Q: The target is the single-stranded DNA-binding protein from Synechocystis.

Target sequence: MNNFVLMATVIREPELRFTKENQTPVCEFLVEFPGIRDDSPKESLKVVGWGNLANTIKETYHPGDRLIIEGRLGMNMVERQEGFKEKRAELTASRISLLDSGNATAPGPLSPPLDEFEPVDANGGTDDIPF

Starting minibinder: SDEDREAARFLLRLLRKSGGLLVIAYNEDDPYLYIFRMRDGKLYRAVEYIPDAEERRREALRRAERYLREYEAAQ

The predicted pose of the binder on its target:
Amino acid sequence: MNNFVLMATVIREPELRFTKENQTPVCEFLVEFPGIRDDSPKESLKVVGWGNLANTIKETYHPGDRLIIEGRLGMNMVERQEGFKEKRAELTASRISLLDSGNATAPGPLSPPLDEFEPVDANGGTDDIPF
Amino acid sequence: SDEDREAARFLLRLLRKSGGLLVIAYNEDDPYLYIFRMRDGKLYRAVEYIPDAEERRREALRRAERYLREYEAAQ
Repeated sequence: MNNFVLMATVIREPELRFTKENQTPVCEFLVEFPGIRDDSPKESLKVVGWGNLANTIKETYHPGDRLIIEGRLGMNMVERQEGFKEKRAELTASRISLLDSGNATAPGPLSPPLDEFEPVDANGGTDDIPF
Repeated sequence: SDEDREAARFLLRLLRKSGGLLVIAYNEDDPYLYIFRMRDGKLYRAVEYIPDAEERRREALRRAERYLREYEAAQ
């Protein structure tokens, strides 16, 4: 239902595993988001791929790779130490592309002009995402 | 749904902490393409009307690739 396209950097080697019941391939890895400033705190996001995509991820992507990831963002309950549970976001990937940085200096229009962008208030921003 | 809104809130929190990420969001049932980017420590949103679902997805991918190139050129 929701679809997100974002870029992120792989920070941990993808781990391929198989489900017990159906032997379905599942590949999980962590990415982090690039920042404008070097001193910005970094956050990570778990990305999960299934089936043939899981095999492709394991064979193709490695820490340091910059990816464009199309996927669905979901909230999952994760059990913590002492049995407590918390919700954590996971991105279930549908497509992943390795970014080619060879065209970093190419000219052309890259984004809509900034006057087409509107600021999002910190307190009200989440209610402005209609899905 | 509340789960979609909760996931969106988490993503916006990640965006604000990352300081420079572009996120593009779309649905097959919604004719709008949403573009979120950070500029100078503030979150910005643009909305584009693209009623054709396949065109909307292609534009999302095109925008993501172009923004990444712009970001790397500024490094």

All structures and binding outcomes here are computed, not measured.

Binder E6 lies against target M75 and forms a salt bridge with K87, while binder R39 rests on target L114. Does E6Q with R39K raise, lower or preserve binding?

A: It preserves predicted binding, so the start remains the running best. Q6 keeps target M75 and hydrogen-bonds to K87, while K39 has no lasting contact. Neither the salt bridge nor the L114 contact seems essential.

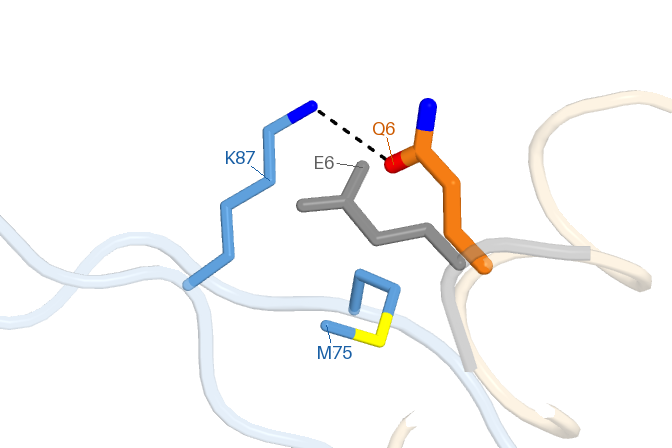
E6Q beside target M75 and K87, with the old side chain gray, the new one orange and target residues blue. In every panel, a dashed line is a polar contact in that particular model; a bond that most other predictions lack is treated as absent in the text.

Q: Binder E65 grazes target I68, and binder R66 lies on target P109 and L110, hydrogen-bonding to the P109 backbone. Does the variant with E65R and R66E bind less well than the running best?

A: No, it is predicted to bind about as well, and is not adopted. R65 settles against target I68, while E66 loses its hold on the loop. The effects may cancel, or both may be small.

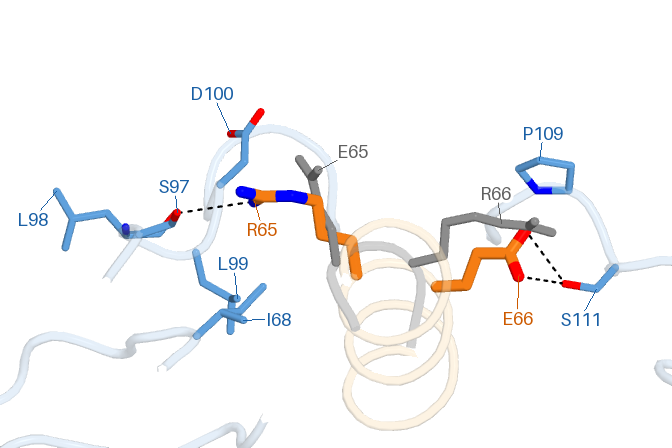
E65R and R66E near target I68, L99, D100, P109 and S111.

Q: Is it correct that R66S alone, replacing that same loop-contacting arginine, outperforms the running best?

A: No, predicted binding is on par, so arginine stays. S66 touches target L110 and hydrogen-bonds to the backbone of L110 and S111. This loop apparently has no need for a positive charge here.

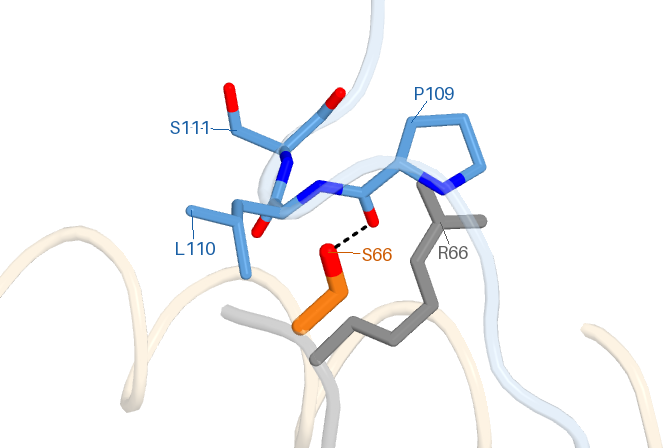
R66S beside target P109, L110 and S111.

Q: Binder A8, in the first helix, only brushes target I129 and F131. What is your call on A8F: keep, cut or indifferent?

A: Keep; predicted binding improves, and this becomes the running best. F8 packs against target F4, I129 and F131, and binder L15 and S18 gain contact with target F33. The ring probably fills a hydrophobic space that alanine is too short to occupy.

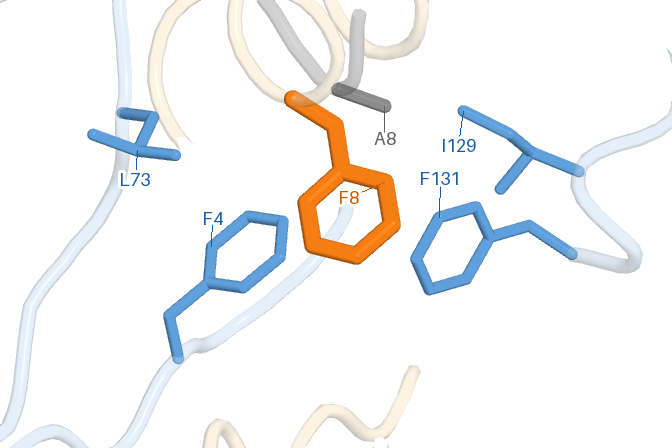
A8F among target F4, L73, I129 and F131.

Q: Binder G19, in a loop, shares a backbone hydrogen bond with target I36. What does G19L do to binding?

A: It lowers predicted binding, so glycine stays. L19 only skims target P34, G35 and I36, and the hydrogen bond is gone. Glycine may allow a backbone shape that leucine adopts poorly.

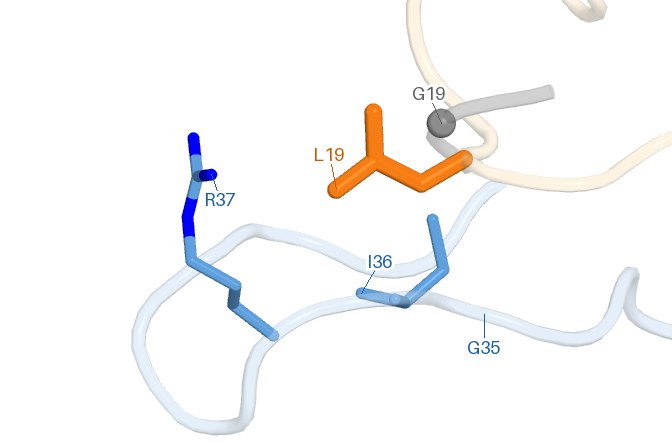
G19L near target G35, I36 and R37.

Q: Binder A46, in the third strand, rests on target F117. Does the A46Y variant bind less well?

A: No, about as well in the prediction, and alanine stays. Y46 reaches target P112 and E116 as well as F117, but binder L21 loses target M7. A broader local contact need not bring a net gain.

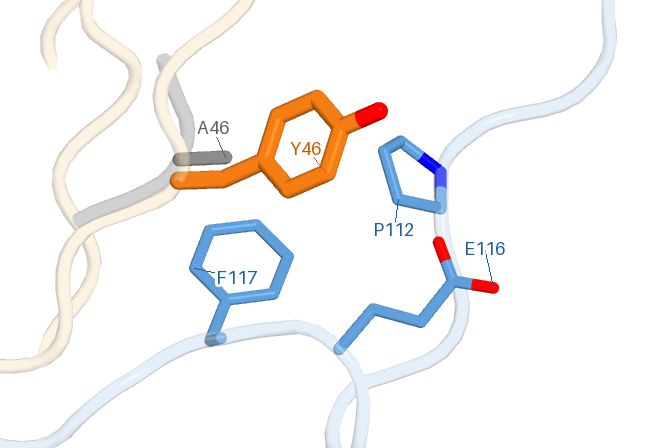
A46Y beside target P112, E116 and F117.

Q: In the second helix, binder E65 now lies against target I68, and binder E70 hydrogen-bonds to target S111. Does E65D with E70D outperform the running best?

A: No, modelled binding is on par, and neither is retained. D65 still meets target I68, while D70 loses the hydrogen bond and just grazes target L110. That bond appears to contribute little.

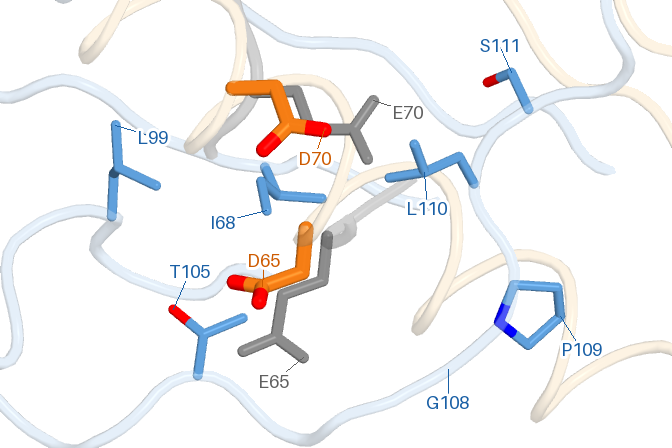
E65D and E70D near target I68, L99, L110 and S111.

Q: Binder loop residue N27 sits against target N2, hydrogen-bonding to its backbone and side chain. Binder E72 forms a salt bridge with target R66. Keep, cut or indifferent on N27T with E72P?

A: Cut; predicted binding worsens. T27 trades the N2 bonds for packing against target M1 and F131, and P72 makes no stable contact. Lost polar bonds or proline's disturbance of the helix could be responsible, but this variant cannot separate the mutations.

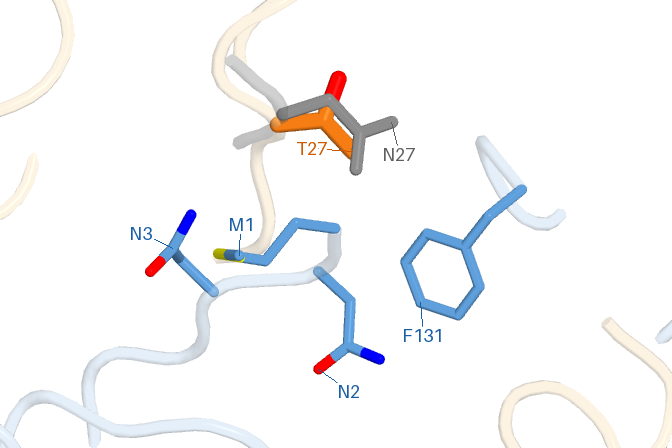
N27T among target M1, N2, N3 and F131.

Q: Binder L11 nestles among target L6, F33 and L73, and binder I24, in the first strand, pairs its backbone with target V5. Does L11W with I24A raise, lower or preserve binding?

A: It lowers predicted binding, and both are dropped. W11 contacts target F4 and L73 but loses L6 and F33. A24 keeps the backbone pairing and touches V5. Tryptophan may be too bulky here, though I24A could also contribute.

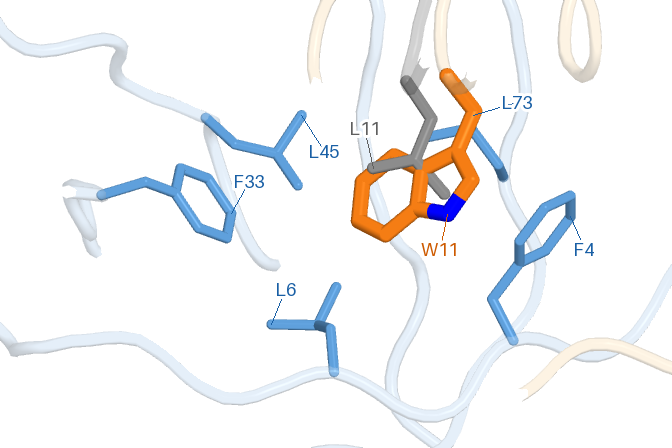
L11W among target F4, L6, F33, L45 and L73.

Q: Binder L68, in the second helix, contacts target M7, I68 and L99. Does the L68I variant bind less well than the running best?

A: Yes, less well by prediction, so leucine stays. Isoleucine meets the same residues, so its contacts do not explain the drop. Branching next to the backbone may suit the helix less.

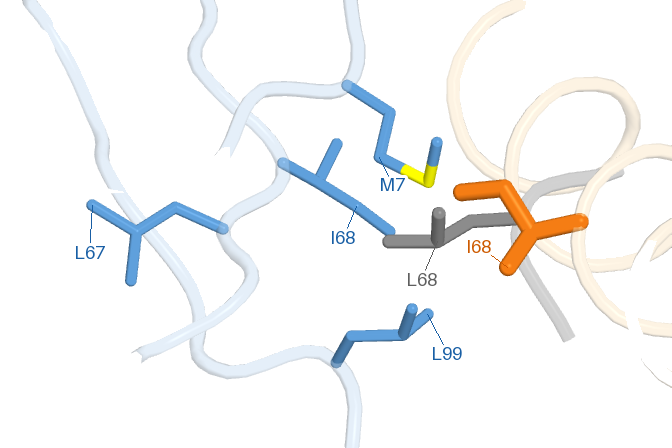
Binder L68I near target M7, L67, I68 and L99.

Q: Binder V23 lightly touches target F4 and V5, and binder A60 just reaches V5. Is it fair to say that V23A with A60K outperforms the running best?

A: No, it is predicted to underperform and is set aside. A23 skims target V5 and L6. K60 lies on target V5, hydrogen-bonds to N3 and forms a salt bridge with target E70. Losing valine's bulk or partly burying lysine might outweigh those additions, but neither is isolated.

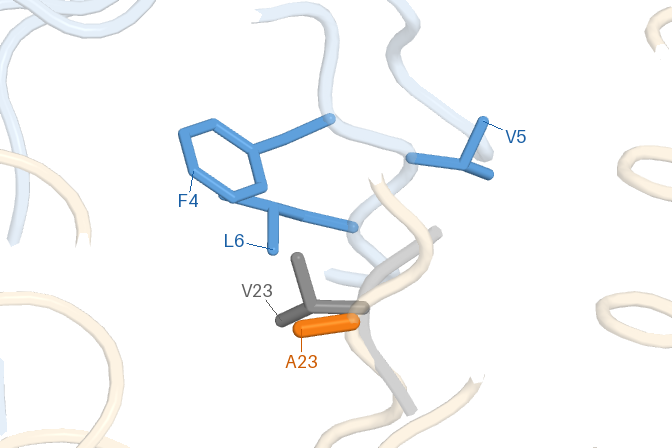
V23A beside target F4, V5 and L6.

Q: What is your call on N27V alone, replacing the binder asparagine that hydrogen-bonds to target N2?

A: Cut; computed binding worsens. V27 rests on target F131 and loses the N2 bonds, as threonine does. Both results suggest that asparagine's polar contacts matter here.

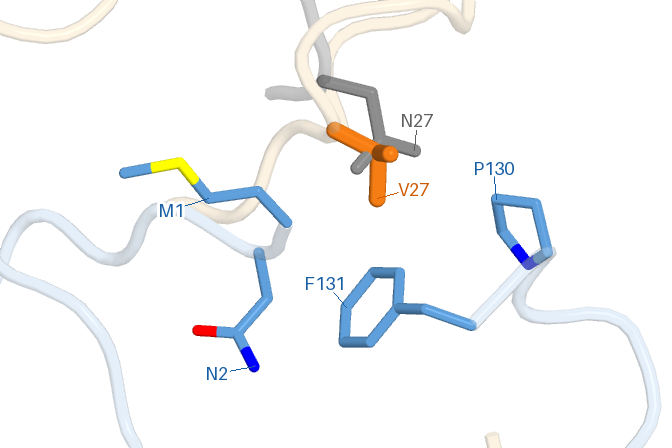
N27V near target M1, N2, P130 and F131.

Q: Binder L22, in the loop before the first strand, makes glancing contact with target V5, L6 and M7. How does L22P affect binding?

A: It raises predicted binding and joins A8F in the running best. P22 itself only brushes target M7, but neighbouring binder V23 now packs against target F4 and L6. Proline may stiffen the loop and help position the strand.

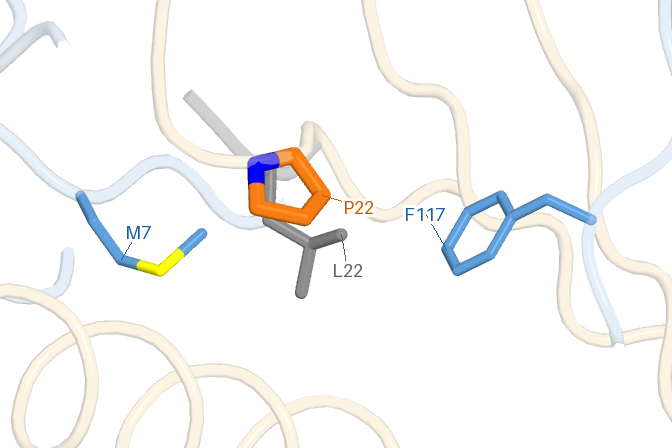
L22P with target M7 and F117.

Q: Binder Y71 lies on target P34 and G35 and hydrogen-bonds to the G35 backbone. Does the Y71L variant bind less well?

A: No, it is expected to bind about as well, and tyrosine stays. L71 retains only the P34 contact, which suggests that the hydrogen bond is dispensable.

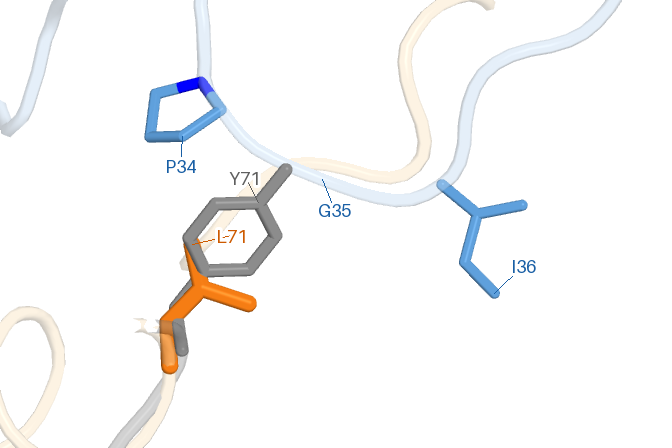
Y71L beside target P34, G35 and I36.

Q: Binder L68 now sits against target M7 and L99. Does L68H outperform the running best?

A: No, it underperforms in the prediction and is dropped. H68 keeps both neighbours, so contacts again leave the result unexplained. Taken with L68I, this suggests that the patch prefers leucine's shape as well as its hydrophobicity.

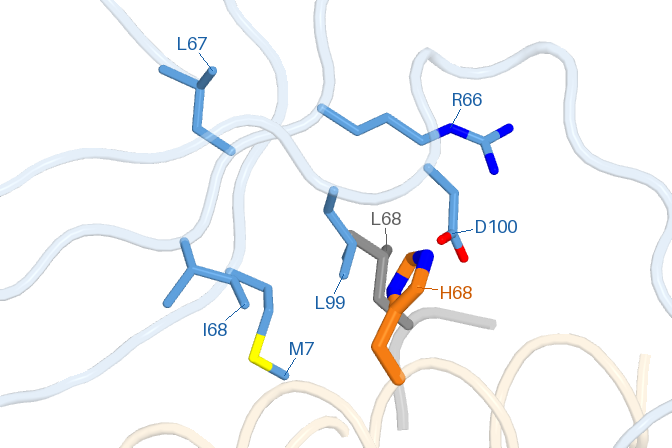
L68H among target M7, R66, I68, L99 and D100.

Q: Binder I24 pairs its backbone with target V5. Binder Y26 pairs with and rests on target N3, and hydrogen-bonds to target E70. Keep, cut or indifferent on I24F with Y26F?

A: Keep both; predicted binding improves. The backbone pairings survive, the bond to target E70 goes, and both rings pack against target V5, as does binder A60. Extra hydrophobic cover over the paired strands probably helps, though neither mutation can be credited alone.

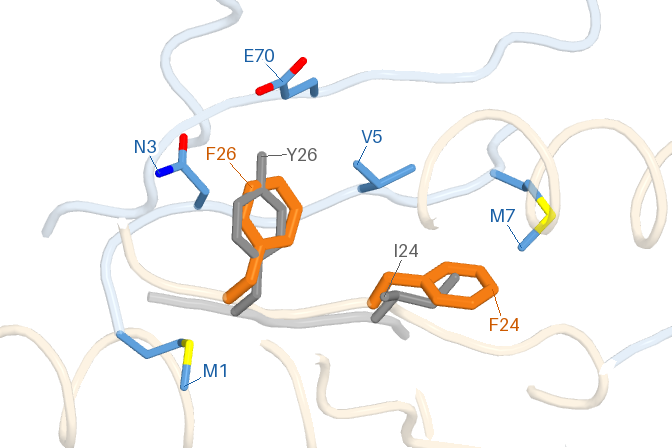
I24F and Y26F near target N3, V5, M7 and E70.

Q: Which design is best overall?

A: The one carrying A8F, L22P, I24F and Y26F. It is predicted to bind far better than the start, with a confidently modelled interface.

Final sequence: SDEDREAFRFLLRLLRKSGGLPVFAFNEDDPYLYIFRMRDGKLYRAVEYIPDAEERRREALRRAERYLREYEAAQ

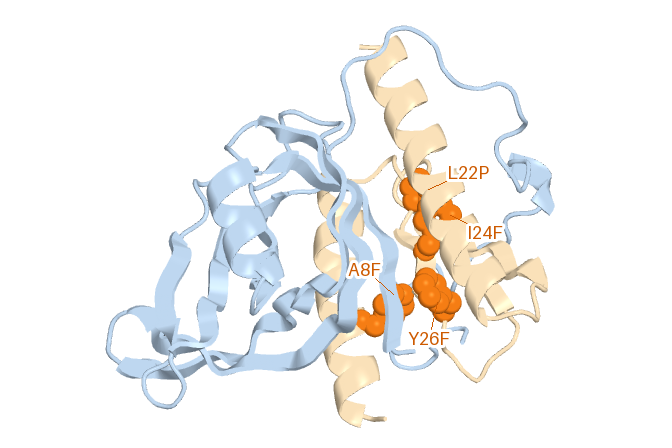
The whole final complex, with the target pale blue, the binder pale orange and side chains that differ from the start as orange spheres.

Q: What does this target want from a binder?

A: The predictions favor hydrophobic packing around a binder strand paired with target N3 and V5. On the binder, that means phenylalanines at 24 and 26, judged as a pair, proline at 22, and phenylalanine at 8 reaching target F4, I129 and F131. They also favor keeping binder G19 for its backbone bond, N27 for hydrogen bonds to the target's N-terminus, and L68 against target M7 and L99.

The mutations tried at binder positions 6, 39, 46, 65, 66, 70 and 71 make little predicted difference. The predictions argue against leucine at 19, valine at 27, and isoleucine or histidine at 68, and against the pairs N27T with E72P, L11W with I24A, and V23A with A60K.